How can an antibody grip a mostly helical surface where hydrophobic side chains lie among charged ones? It must cover the nonpolar patches while leaving nearby lysines, arginines and glutamates either a partner or access to water. This site on L-threonine 3-dehydrogenase from Vibrio poses that problem to an antibody Fv.

Target: MEFTEQDREVLYNLWMSQKAKRHLTQMDMAKRLGVGIVEFSEMIRGKGQLTTSFVTRFFQQLDIEPHTILPSLKRQVSPDNAVVYLQNRIIIDGDIQNVQVDGNQVIIDYCCKVAKLNTSKSTEK

Starting Fv: VH: QVQLQQSGPRLVRPSQTLSLTCAISGDSITSSRIFWSWIRQSPSRGLEWLGRTYYRSVLGNDYAVSVKSRITVNPDTSRNQFTLQLNSVTPEDTALYYCARTEYVVGEPDLGFQYWGQGTLVTVSS VL: QSALTQPASVSGSPGQSITISCTGTSSDPDLLLLASWYQQHPDKAPKVLLYEVSNRLSGVSSRFSGSKSGNTASLTISGLQAEDQADYHCSSFNFSDTYVFGGGTKLTVL

This is the structural model for those sequences.
Amino acid sequence: MEFTEQDREVLYNLWMSQKAKRHLTQMDMAKRLGVGIVEFSEMIRGKGQLTTSFVTRFFQQLDIEPHTILPSLKRQVSPDNAVVYLQNRIIIDGDIQNVQVDGNQVIIDYCCKVAKLNTSKSTEK
Amino acid sequence: QVQLQQSGPRLVRPSQTLSLTCAISGDSITSSRIFWSWIRQSPSRGLEWLGRTYYRSVLGNDYAVSVKSRITVNPDTSRNQFTLQLNSVTPEDTALYYCARTEYVVGEPDLGFQYWGQGTLVTVSS
Amino acid sequence: QSALTQPASVSGSPGQSITISCTGTSSDPDLLLLASWYQQHPDKAPKVLLYEVSNRLSGVSSRFSGSKSGNTASLTISGLQAEDQADYHCSSFNFSDTYVFGGGTKLTVL
Repeated sequence: MEFTEQDREVLYNLWMSQKAKRHLTQMDMAKRLGVGIVEFSEMIRGKGQLTTSFVTRFFQQLDIEPHTILPSLKRQVSPDNAVVYLQNRIIIDGDIQNVQVDGNQVIIDYCCKVAKLNTSKSTEK
Repeated sequence: QVQLQQSGPRLVRPSQTLSLTCAISGDSITSSRIFWSWIRQSPSRGLEWLGRTYYRSVLGNDYAVSVKSRITVNPDTSRNQFTLQLNSVTPEDTALYYCARTEYVVGEPDLGFQYWGQGTLVTVSS
Repeated sequence: QSALTQPASVSGSPGQSITISCTGTSSDPDLLLLASWYQQHPDKAPKVLLYEVSNRLSGVSSRFSGSKSGNTASLTISGLQAEDQADYHCSSFNFSDTYVFGGGTKLTVL
């Protein structure tokens, strides 16, 4: 299997977001993957050739399905349709006043009373 | 042309929080290829990178180990700026503070910190 | 206390070549893979000279060159000129996702 430069860009952006969420470093992730730190850096930064083994282990460590993320693997699942329909569900602990779209940003104005500003995890409705 | 304009107090008392702002023009704080950093300089320690903020699908931060327990770098997307907060300062935090910008694109060279703010000399003293 | 060690000062006469070293610690032997060099004149922000060890930024004189051997990166300035008198800093991005700077080197042109 041969991965594209588009796959690399997506992989890099995913890594940066996941490291932020999980408080990981490159060194931490290289240890989890069982690869050398230089090899990890080269794979992520575009110097090395992405392999199925590296990609499989990477997504496995993050518990993310690569077919939902990497462009080349999405094409294998849905080769005739270039469009993927995705949904983000966001739970706001407060009253939503306004929702705007500004380019690729969604701006949500909301209010809450001081006593309601607790960190409720989520409420599925 | 990208420009970084700094503002904030120049004198802070020990144990208080140092707070600085870097306003961005000619670019967006949410640019996905860009990292926004704070760097300080003192005669005793030279240049010291403190931390950065960035957007790669979500907000991310990296901080230097030496200040990690005391630092926060926050973006303000509505004002196109980012801030440094350094808690519990001591006279050893007296330095010339810079904001700076780097760009990194996968597969491209890392060109380092090409854009710097004008610098803010912050004195921590009673 | 920096992970990158530079000499505090170096000096040379006009026309000579000088070299400034930047040495990483043995605990992070790959720290200098992406070494960069900055020039800083008094009361100015640092300016990038070299990136990724040896590549000159556009507009930087070919008198500036960089190299790496083992755990030491080097900046060489050939044909030393009075305007080269400045502070020089090495830096790199480490694998704990942080930038580090050397302590800086003051170059005096005699």

Every structure and effect here is a computed prediction, with no binding measurement behind it. Numbering is sequential along each chain. Each variant is built from and compared with the reference, the best design so far.

## Variant 1

Do heavy-chain Y104F and light-chain L34Y together leave binding intact?

Yes, and they improve predicted binding, so both are carried forward. Heavy-chain F104 still rests against target Y12 and R45 but loses tyrosine's hydrogen bond to the R45 backbone. Light-chain L34 grazes target R45, while Y34 also brushes S41, E42 and K47. This comparison cannot divide the credit.

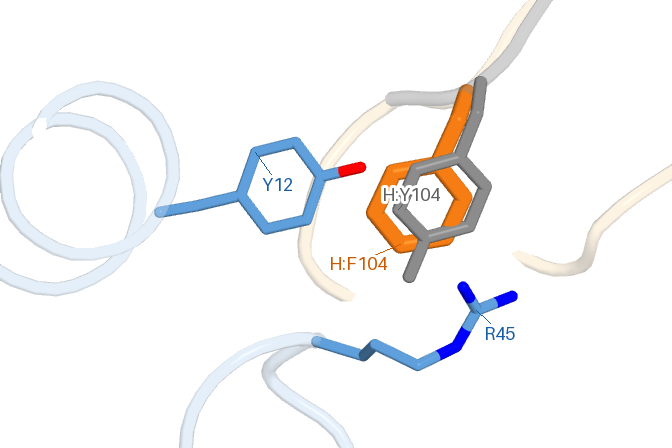
Heavy-chain Y104F beside target Y12 and R45, with the old side chain gray, the new one orange and target residues blue. These views use one predicted model apiece and draw its polar contacts as dashes; the text follows the consensus of the predictions, so the two can differ.

## Variant 2

Does pairing heavy-chain Y54I and R56K favor or disfavor binding?

It strongly disfavors predicted binding, leaving no reliable pose. In the reference, both residues contact target M16, with Y54 hydrogen-bonding to target K19 and R56 to target N13. Losing either the ring or the guanidinium could be responsible.

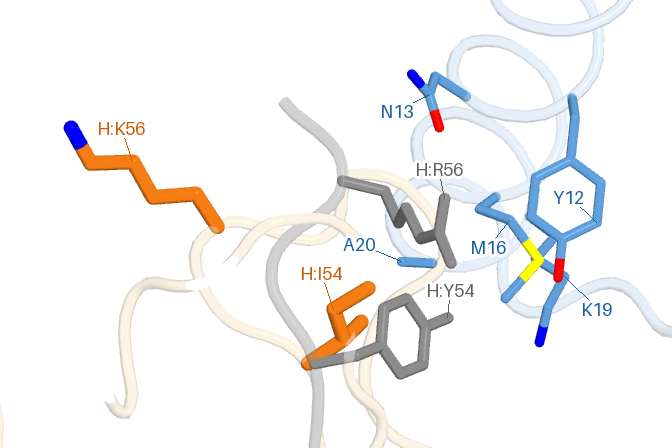
Heavy-chain Y54I and R56K, overlaid on the reference pose near target Y12, N13, M16 and K19.

## Variant 3

Does heavy-chain F104Y help or hurt?

It hurts predicted binding. Tyrosine regains its hydrogen bond to the target R45 backbone, but heavy-chain D110 loses its salt bridge to that arginine. The hydroxyl may cost more than it returns.

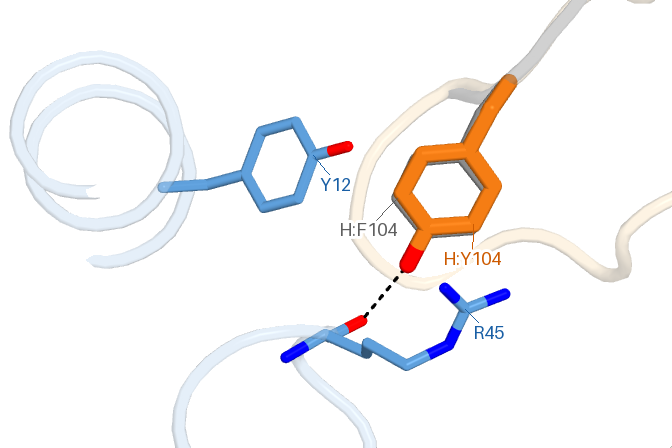
Heavy-chain F104Y beside target Y12 and R45, with the reference overlaid on the new pose.

## Variant 4

Does heavy-chain F104R weaken or strengthen the grip?

It greatly weakens the modelled grip, and the pose becomes uncertain. A positive charge replaces the ring lying against target Y12 and R45, and probably repels the latter.

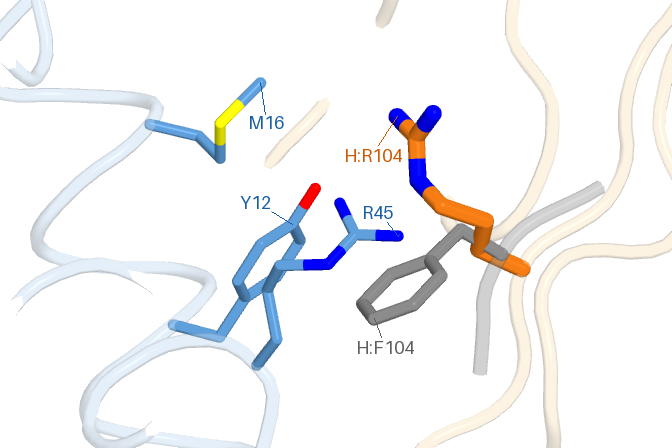
Heavy-chain F104R, overlaid on the reference pose near target Y12, M16 and R45.

## Variant 5

Is heavy-chain S57R enhancing, neutral or detrimental?

It is highly detrimental to predicted affinity, and no dependable pose emerges. Serine only skims target N13, so lost contact explains little. Arginine may simply lack room.

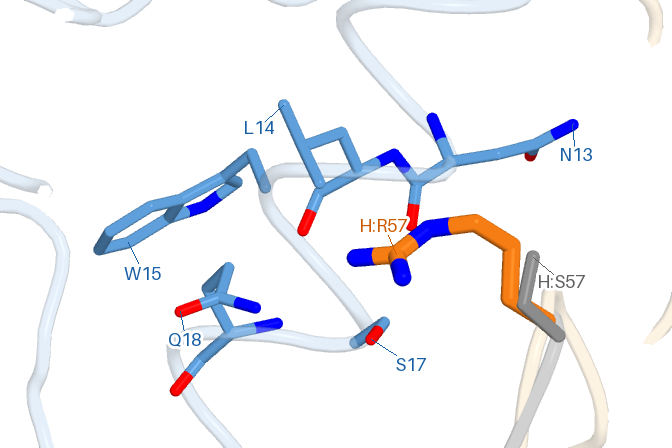
Heavy-chain S57R, overlaid on the reference pose near target N13, L14 and S17.

## Variant 6

Would heavy-chain G107A disrupt binding?

Yes, predicted binding is severely disrupted, with no trustworthy pose. Glycine's backbone hydrogen-bonds to that of target R45. Even a methyl group may obstruct this close approach or change the loop's shape.

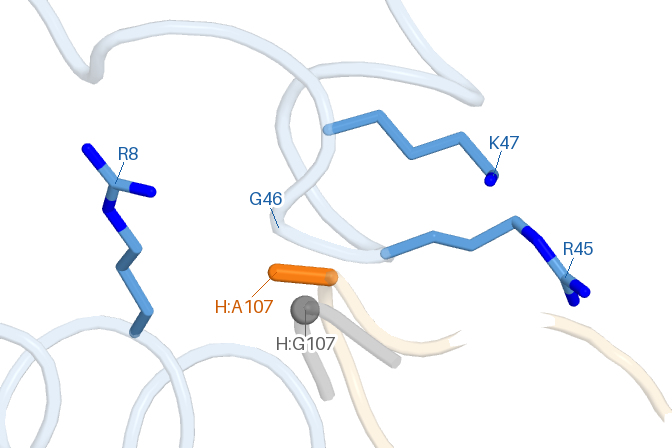
Heavy-chain G107A, overlaid on the reference pose near target R8, R45, G46 and K47.

## Variant 7

Does light-chain L33R leave binding intact?

Yes, and predicted binding improves, so this variant becomes the reference. Leucine only grazes target V38, and arginine makes no consistent target contact in this model. The contacts do not explain the gain.

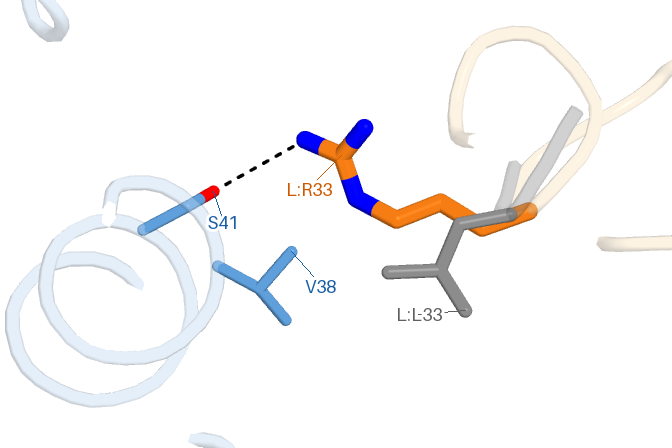
Light-chain L33R near target V38 and S41.

## Variant 8

Does light-chain D97Y favor or disfavor binding?

It strongly disfavors computed binding, and the Fv cannot be placed reliably. Aspartate forms a salt bridge with target K19 and a hydrogen bond with Q26. Bulky, neutral tyrosine cannot supply that charge pairing, a likely reason for the loss.

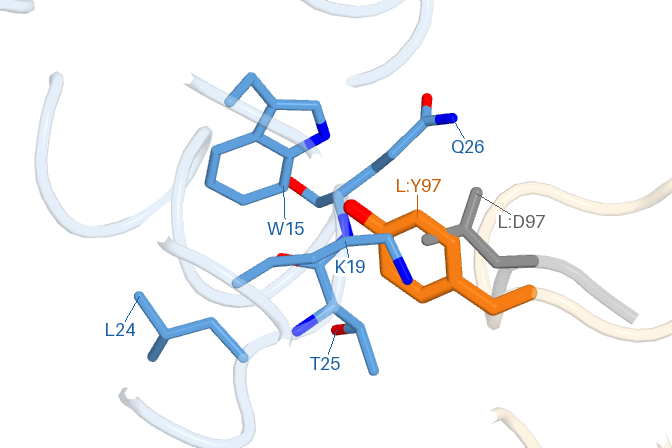
Light-chain D97Y, overlaid on the reference pose near target K19, T25 and Q26.

## Variant 9

Does heavy-chain F104M help or hurt?

It hurts predicted binding. Methionine still contacts target Y12 and R45, and light-chain D97 even gains a hydrogen bond to the target Q26 backbone. A flat ring probably fits here better than a flexible chain.

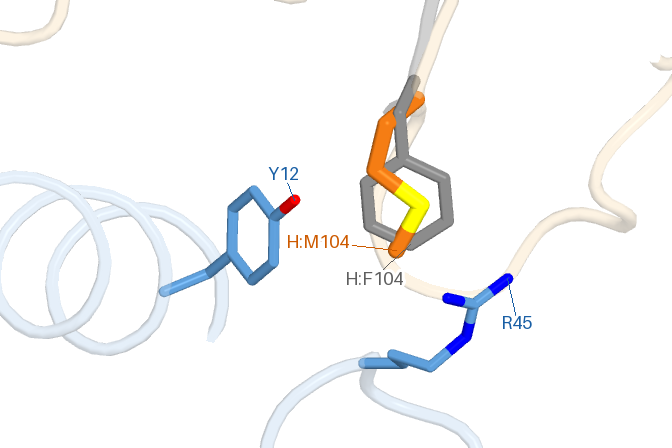
Heavy-chain F104M beside target Y12 and R45.

## Variant 10

Does heavy-chain L59W weaken or strengthen the grip?

It strengthens the predicted grip and joins the reference. Both leucine and tryptophan merely brush target A20. Heavy-chain R56 gains contact with target S17, while light-chain F95 loses a backbone-to-backbone hydrogen bond with target Q26 and light-chain D97 loses packing against target K19. These mixed shifts offer no clear explanation.

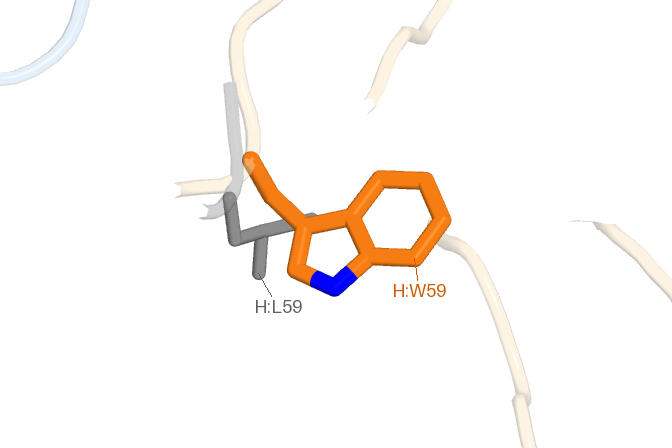
Heavy-chain L59W, with no target residue close enough to draw.

## Variant 11

Is heavy-chain G60A with light-chain F95W enhancing, neutral or detrimental?

The pair is highly detrimental to predicted affinity. Alanine keeps glycine's faint contact with target A20 and also grazes M16. Tryptophan retains phenylalanine's packing against target I37 and S41 but loses V38 and the backbone hydrogen bond to Q26. Heavy-chain R56 and V58 also lose contacts, despite gains by light-chain S96 and D97. Either substitution could be responsible.

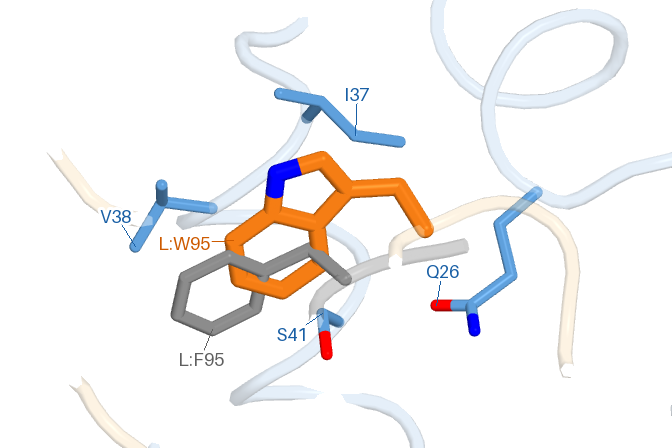
Light-chain F95W beside target Q26, I37, V38 and S41.

## Variant 12

Would heavy-chain Y54L disrupt binding?

Yes, modelled binding falls sharply, and the pose is unresolved. Tyrosine lies against target M16. Leucine is hydrophobic too, which suggests that the ring's shape or its hydroxyl matters.

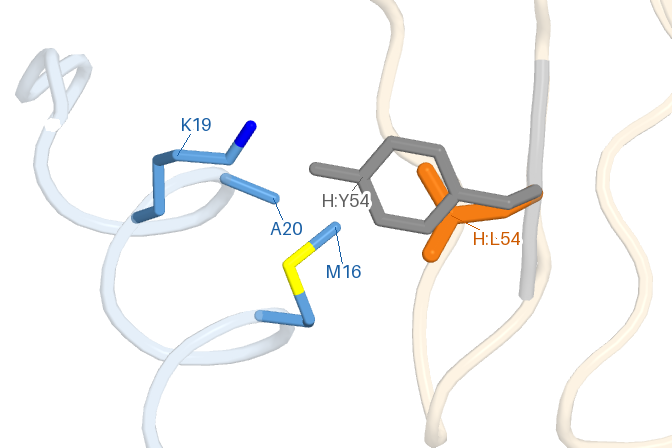
Heavy-chain Y54L, overlaid on the reference pose near target M16, K19 and A20.

## Variant 13

Do heavy-chain F104Y and V106Y together leave binding intact?

No, they greatly impair predicted binding. Position 104 keeps target Y12 but loses R45. Position 106 gains target G46 and a hydrogen bond to E5 but loses Y12. F104Y alone is unfavorable in an earlier reference, and extra bulk at 106 may compound that.

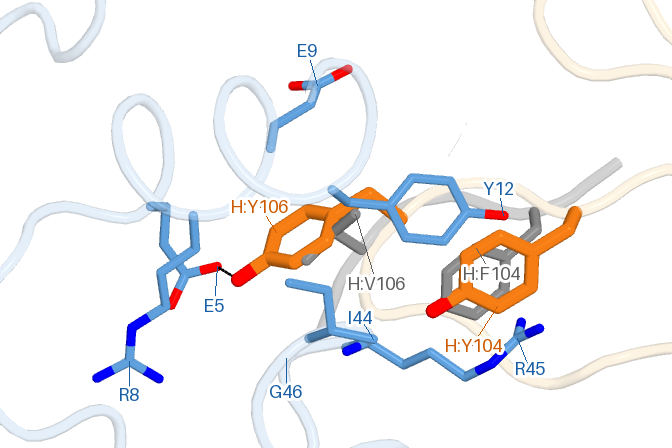
Heavy-chain F104Y and V106Y among target E5, R8, E9, Y12 and R45.

## Variant 14

Does light-chain F95R favor or disfavor binding?

It strongly disfavors predicted binding, with no credible pose. Phenylalanine covers target I37, V38 and S41, a largely nonpolar patch that probably offers a buried charge little compensation for losing water.

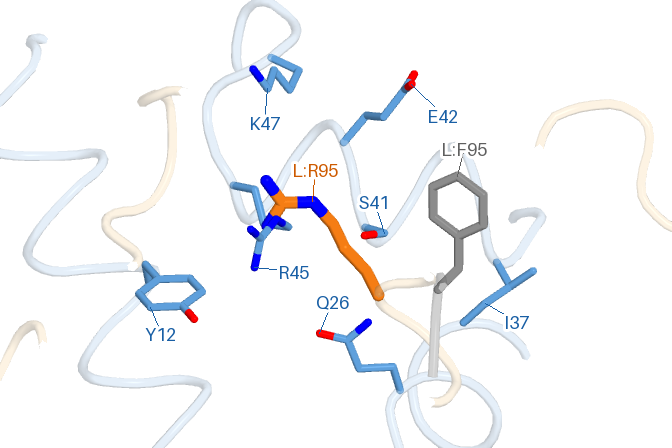
Light-chain F95R, overlaid on the reference pose near target Q26, I37, S41 and R45.

## Variant 15

Does heavy-chain R56N help or hurt?

It hurts computed binding. Asparagine preserves the hydrogen bond to target N13 and the packing against N13 and M16, but loses S17. Arginine's longer reach seems useful.

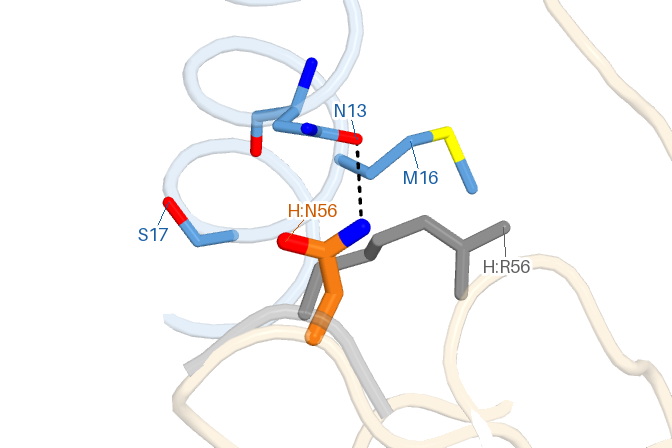
Heavy-chain R56N beside target N13, M16 and S17.

## Variant 16

Does heavy-chain Y54R weaken or strengthen the grip?

It greatly weakens the predicted grip, leaving the pose in doubt. Arginine removes the ring that meets target M16 and may bring a repelling charge near target K19.

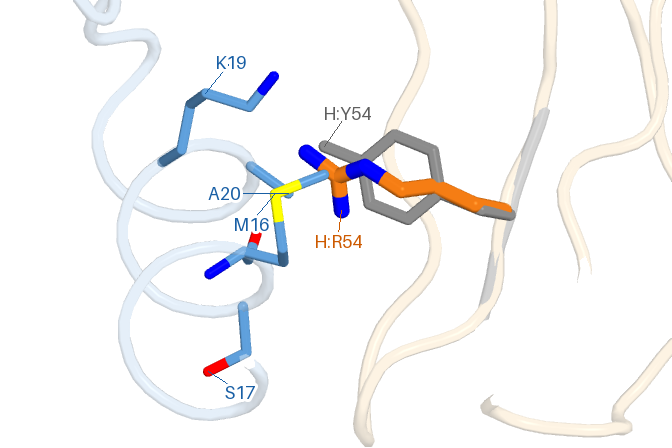
Heavy-chain Y54R, overlaid on the reference pose near target M16, S17, K19 and A20.

## What the target wants

Variant 10 is the best overall and is predicted to bind far better than the start. It carries heavy-chain L59W and Y104F with light-chain L33R and L34Y.

Final Fv: VH: QVQLQQSGPRLVRPSQTLSLTCAISGDSITSSRIFWSWIRQSPSRGLEWLGRTYYRSVWGNDYAVSVKSRITVNPDTSRNQFTLQLNSVTPEDTALYYCARTEFVVGEPDLGFQYWGQGTLVTVSS VL: QSALTQPASVSGSPGQSITISCTGTSSDPDLLRYASWYQQHPDKAPKVLLYEVSNRLSGVSSRFSGSKSGNTASLTISGLQAEDQADYHCSSFNFSDTYVFGGGTKLTVL

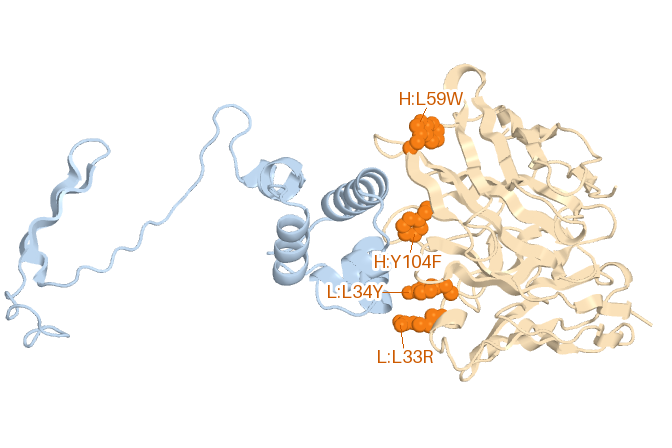
The final complex, with the target pale blue, the binder pale orange and side chains that differ from the start as orange spheres.

Around target Y12 and R45, the predictions favor a plain aromatic ring at heavy-chain 104, probably a compact valine at 106, and glycine at 107 for a close backbone approach. Along target N13, M16 and S17, they favor heavy-chain tyrosine at 54, long arginine at 56 and small serine at 57. Tryptophan is preferred to leucine at heavy-chain 59, for unclear reasons.

On the light chain, they favor F95 over the target's I37 and V38 patch, and acidic D97, which joins heavy-chain D62 in pairing with target K19. In the final model, light-chain R33 forms a salt bridge and Y34 a hydrogen bond with target E42, although neither bond appears when these residues are introduced.

The predictions argue against replacing the central rings with arginine or aliphatic chains, enlarging heavy-chain S57 or G107, and trading light-chain D97 for a bulky neutral residue. An added hydrogen bond does not ensure better predicted binding when packing or a salt bridge is lost alongside it.